Q: The target is a low-complexity protein from Cyanophyceae.

Target sequence: MRSTAFTHSITAIASAAIAGSTFTFGNSAQAQNAAHLKALLENRTCQQCELKGIEAEGANLRESFLDGADLRKSSLSGVILAFSTMYYADFRGSDLRNSDLRNTYLINGDLTQANLAGTNARNSRWKYADLTNANLQNANLIDIELVYAKLNGANLSNASLRNASLYGADLTGANLRGADLYRADLSGANVTNVDLSQANLCRAIMPDGSMSMQGCRQF

Starting minibinder: MLDVSKFTRQEVLQIFMAGLIPVDVFMKVIDYIDSLADPDTPEAKKAEKEFTEETRKFFVEGAEKAQQ

A: All structures and effects on binding here are computed predictions, with no experimental test behind them.

Q: What does T41A, in a loop of the binder, do?

A: The starting design has no reliable placement on the target, so T41 has no contacts to assign. The mutation is predicted to be deleterious. The mutant cannot be placed either, which leaves the cause unclear, and the starting design remains the incumbent, the best design so far.

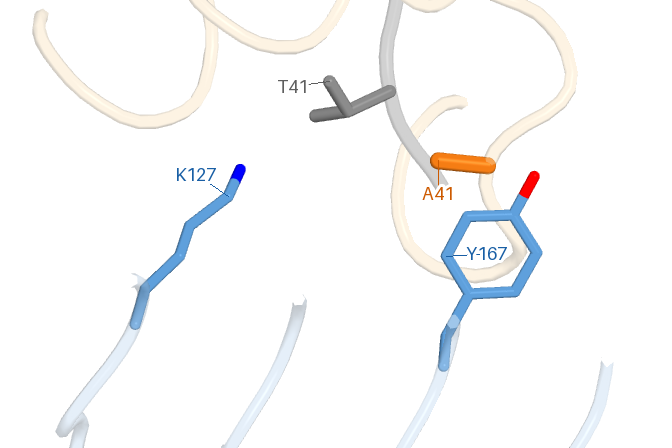
T41A is shown with target K127 and Y167, with the old side chain in gray, the new one in orange and target residues in blue. Only one of the repeated predictions is pictured each time, with dashes for its possible hydrogen bonds; only those that persist from model to model count as bonds in the text.

Q: What about L13K in helix 1 together with M27L in helix 2?

A: Neither original residue has known partners. The pair is expected to reduce affinity. It adds a positive charge and trades a flexible side chain for a branched one, but the binding mode stays uncertain and neither mutation can be singled out.

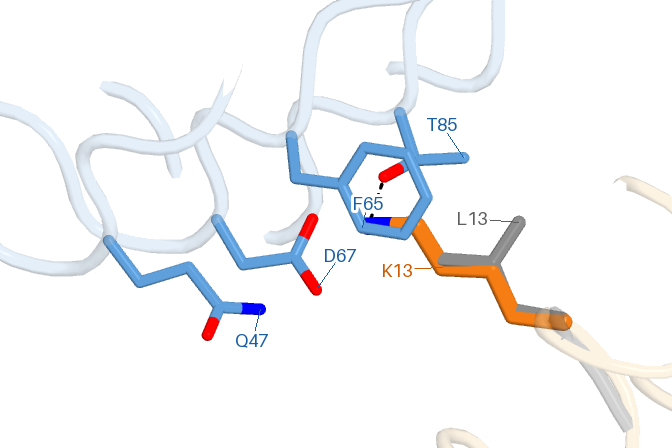
L13K is shown with target Q47, F65, D67 and T85, with the old binder laid onto the new pose.

Q: And D31E in helix 2 with E43M in helix 3?

A: What these two acidic residues touch is also unresolved. Predicted affinity decreases. One acid grows longer and the other gives way to a nonpolar side chain, but there is no dependable complex to show which matters.

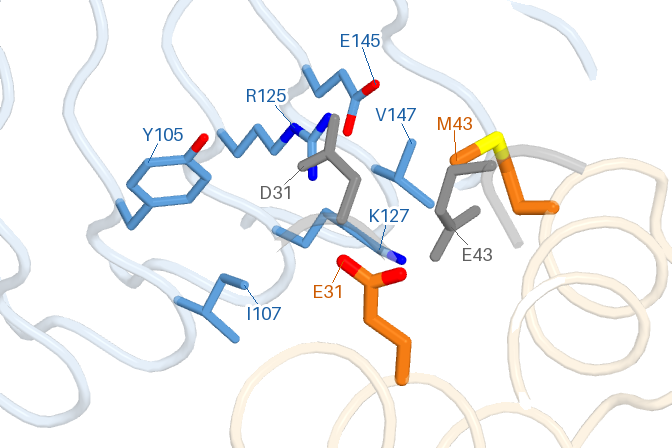
E43M and D31E are shown with target Y105, I107, R125, K127, E145 and V147.

Q: D34E keeps the charge in helix 2 and adds a methylene. How does it fare?

A: D34 has no assignable contacts, and the result is a predicted loss. Side-chain length may matter here, although this mutant has no trustworthy placement to support that idea.

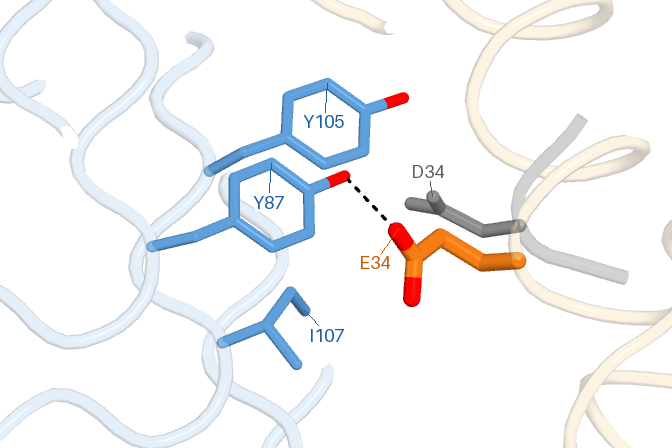
D34E is shown with target Y87, Y105 and I107.

Q: What happens with F26V, also in helix 2?

A: The partners of F26 are uncertain. Valine is predicted to destabilize the complex. Losing the aromatic ring could cost packing within the binder or against the target, but the mutant's position is too poorly defined to tell.

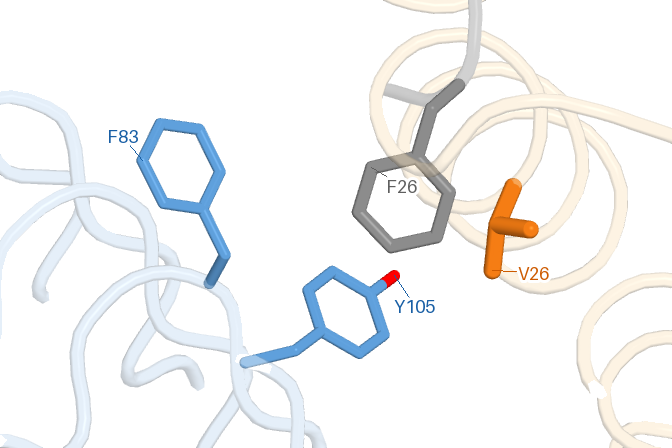
F26V is shown with target F83 and Y105.

Q: And M27F, next door?

A: M27 cannot be tied to any target residue in the incumbent. Phenylalanine is expected to reduce affinity, and the binding mode is still unsettled. Together with the mutant containing M27L, this may point to a preference for methionine's flexibility.

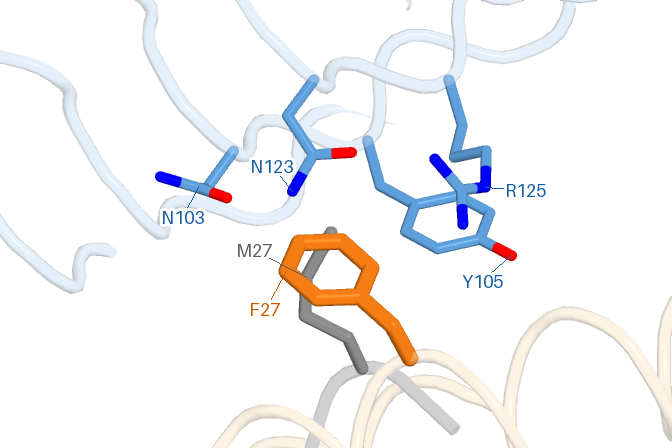
M27F is shown with target N103, Y105, N123 and R125.

Q: I33V trims one carbon from a helix 2 side chain. What follows?

A: I33 likewise has no defined partners. The mutation is predicted to be neutral, and no reliable interface emerges. The position seems to tolerate either beta-branched residue, and the starting design stays the incumbent.

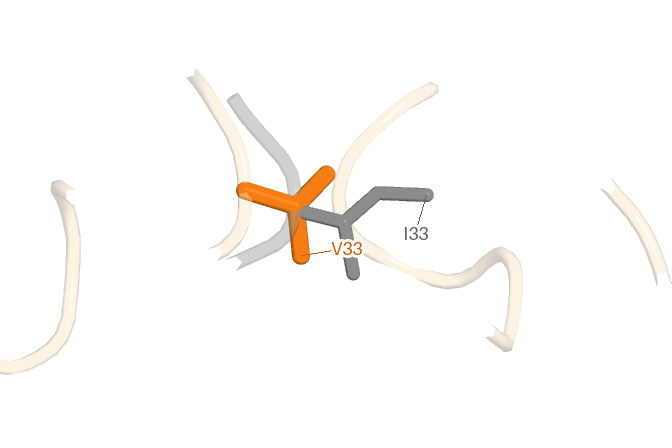
I33V is shown, with no target residue close enough to be drawn.

Q: What does L13E do in helix 1?

A: L13 has no established contacts. Glutamate is predicted to be beneficial, and this mutant becomes the incumbent. The binder now takes a defined position, with E13 lying against target F65 and hydrogen bonding to target T85. Leucine's side chain cannot make that bond, which may help fix the helix in place. The predicted gain comes even though E13 sits near another negative charge, target D67.

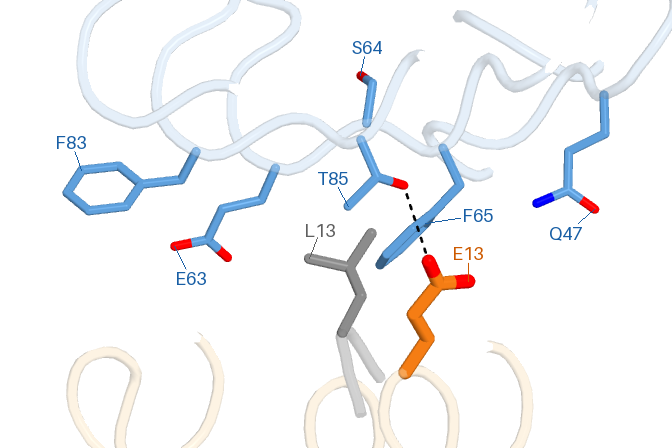
L13E is shown with target Q47, E63, S64, F65, F83 and T85.

Q: With E13 carried forward, what about F16P in helix 1 and K46R in helix 3?

A: F16 rests against target E63, while K46 only grazes target E145. Predicted affinity decreases sharply, and the binder loses its defined placement. Proline removes the ring and cannot donate a backbone hydrogen bond within the helix, so it is the likelier culprit, though the two mutations are not separated.

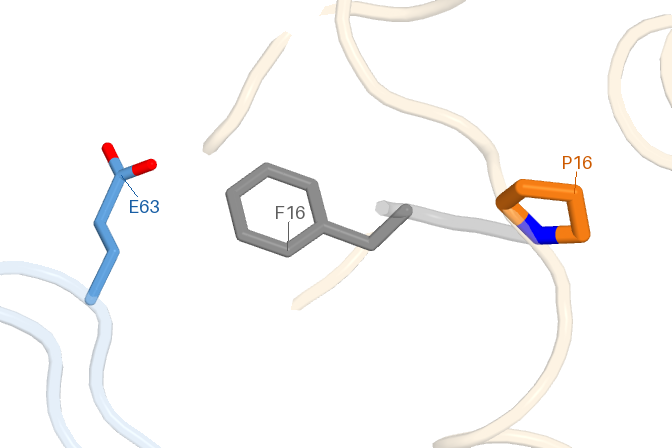
F16P is shown with target E63, with the mutant laid onto the earlier design's pose.

Q: Suppose two acids become amides, through E13Q and D34N?

A: E13 contacts target F65 and T85 near D67, and D34 both hydrogen bonds to and leans against target Y87. The pair is predicted to be deleterious. Q13 keeps its contacts with target F65 and T85 and sheds the repulsion, while N34 keeps the hydrogen bond but loses the packing. That lost packing may contribute, but the contacts do not settle which mutation is responsible.

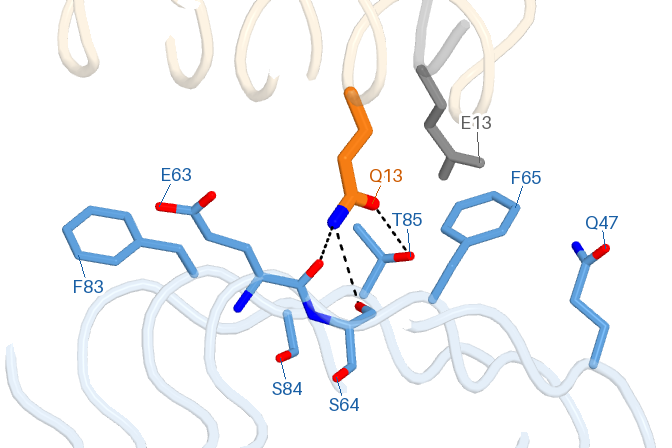
E13Q is shown with target Q47, E63, S64, F65, F83, S84 and T85.

Q: How does R9H in helix 1 compare with the incumbent?

A: R9 forms a salt bridge with target D67 and lies against target Y87. Histidine is expected to reduce affinity. H9 still touches the tyrosine, but the salt bridge is gone. Elsewhere, binder E13 gains a hydrogen bond to target Q47, and binder F16 loses contact with target E63. The shorter, mostly neutral histidine fails to engage target D67 in this mutant, which plausibly outweighs the new bond.

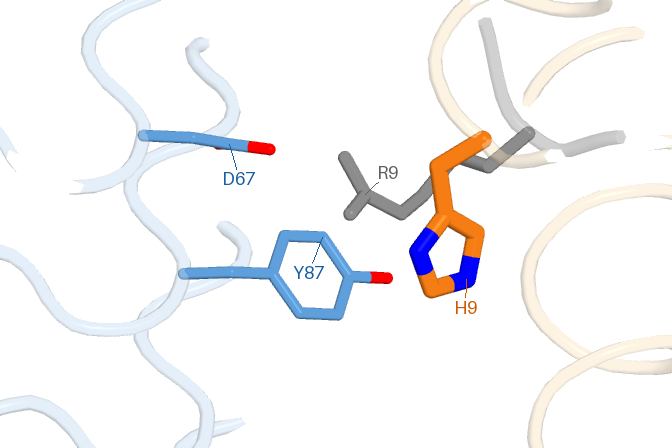
R9H is shown with target D67 and Y87.

Q: And R9K combined with E43L?

A: R9 has those same contacts with target D67 and Y87, and E43 sits against target E145 and V147. This mutant is predicted to destabilize the complex and can no longer be placed reliably. Lysine may not reproduce arginine's geometry, or leucine may suit the partly polar surroundings of position 43 poorly. The two effects cannot be told apart.

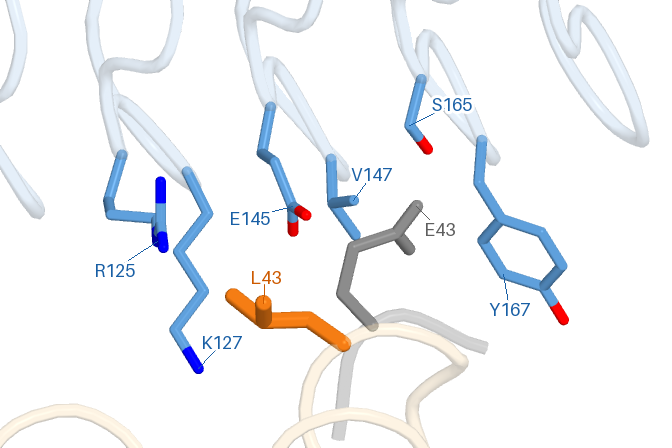
E43L is shown with target R125, K127, E145, V147, S165 and Y167.

Q: What about D34T with E43K?

A: D34 engages target Y87, and E43 meets target E145 and V147. The outcome is a large predicted loss, with no dependable binding mode, so the L13E design remains the incumbent. Removing two acids and adding a lysine may be unfavorable near target R125 and K127, though that inference applies only to the pair.

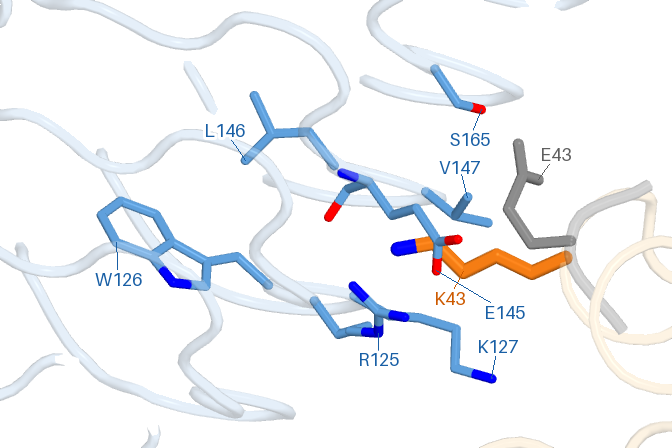
E43K is shown with target R125, W126, K127, E145, L146, V147 and S165, with the mutant laid onto the earlier design's pose.

Q: What happens when R9H is paired with I30L in helix 2?

A: In the incumbent, R9 contacts target D67 and Y87, and I30 touches target Y105. Predicted affinity increases greatly, and both mutations join the incumbent. H9 now hydrogen bonds to target D67 while staying against Y87, and L30 keeps the contact with target Y105. Binder E13 adds a hydrogen bond to target Q47 and packing against T85, and binder D34 reaches target I107, although binder F16 leaves target E63.

Since R9H alone is a predicted loss, I30L makes the difference when histidine is present. Leucine branches farther from the backbone, which may let the helices settle more closely on the target. Whether it would help without H9 is unknown.

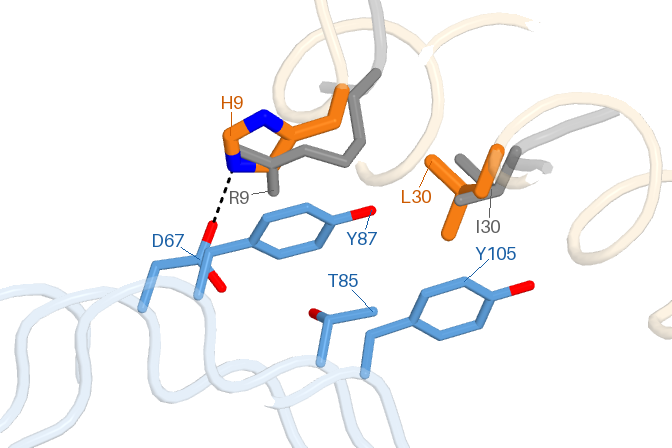
R9H and I30L are shown with target D67, T85, Y87 and Y105.

Q: What does H9Y do to this incumbent?

A: H9 hydrogen bonds to target D67 and rests against target Y87. Tyrosine is predicted to be strongly deleterious. It touches target D67, Y87 and Y88 but makes no hydrogen bond, and binder V23 loses contact with target F83. The larger ring probably shifts the binder, and its broader contact does not appear to make up for the polar bond. H9 stays.

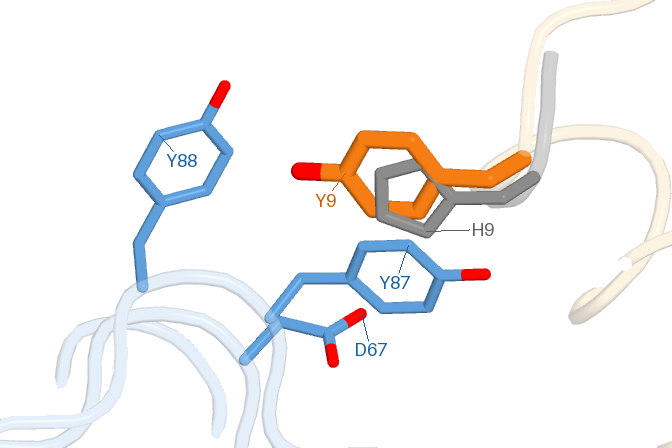
H9Y is shown with target D67, Y87 and Y88.

Q: And V23Q in helix 2?

A: V23 lies against target F83. The mutation is expected to enhance affinity and is carried forward. Q23 keeps that contact, while binder E13 loses its packing against target T85 but retains the hydrogen bond. Glutamine generally suits a helix better than valine does, which might help, but the contacts alone do not explain the predicted gain.

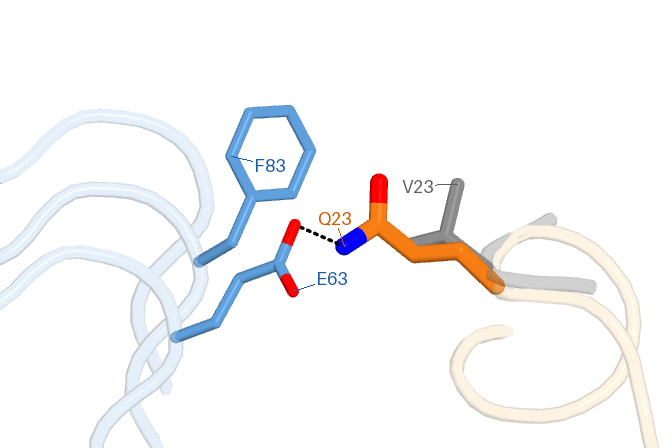
V23Q is shown with target E63 and F83.

Q: Which design comes out best overall?

A: The one carrying R9H, L13E, V23Q and I30L. It shows a large predicted gain over the start, and its interface is modeled with confidence.

Final minibinder: MLDVSKFTHQEVEQIFMAGLIPQDVFMKVLDYIDSLADPDTPEAKKAEKEFTEETRKFFVEGAEKAQQ

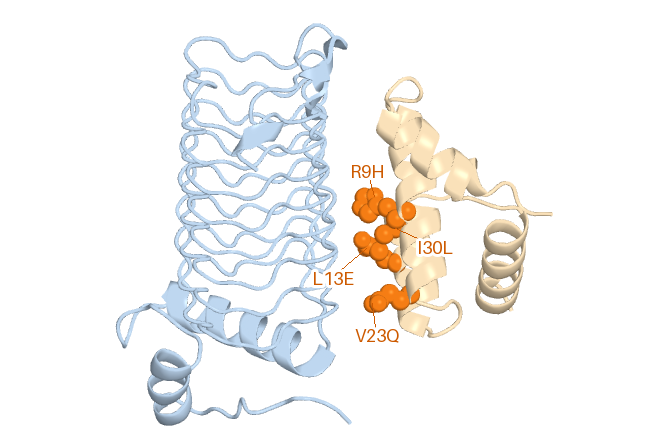
The whole final complex is shown with the target in pale blue, the binder in pale orange and the side chains that differ from the start as orange spheres.

Q: What does this target want from a binder?

A: The predictions favor a binder that covers the aromatic residues in the target's loops and makes polar bonds around them. In helix 1, they favor glutamate at 13, which hydrogen bonds to target Q47 and T85, and histidine at 9, which bonds to target D67 when leucine occupies 30. With isoleucine at 30, arginine is preferred at 9. Binder E13, F16 and M17 together cover target F65.

In helix 2, the predictions favor glutamine at 23 against target F83, followed by a nonpolar face: F26 on target T85, M27 on target F83 and Y105, and L30 on target Y105. Acids supply the polar links. D31 bonds to target Y105 and R125, D34 to target Y87, and D38 in the loop to target K127 and Y128. Farther along, T41 and P42 rest against target Y167, and E43 hydrogen bonds to target S165 beside E145 and V147. Several of these roles rest on the modeled structure alone.

The predictions argue against tyrosine at 9, valine at 26, phenylalanine at 27, a longer acid at 34 and alanine at 41, although the last four come from designs with no defined placement. From paired mutations only, they also disfavor proline within helix 1 and giving up the acids at 13, 34 and 43.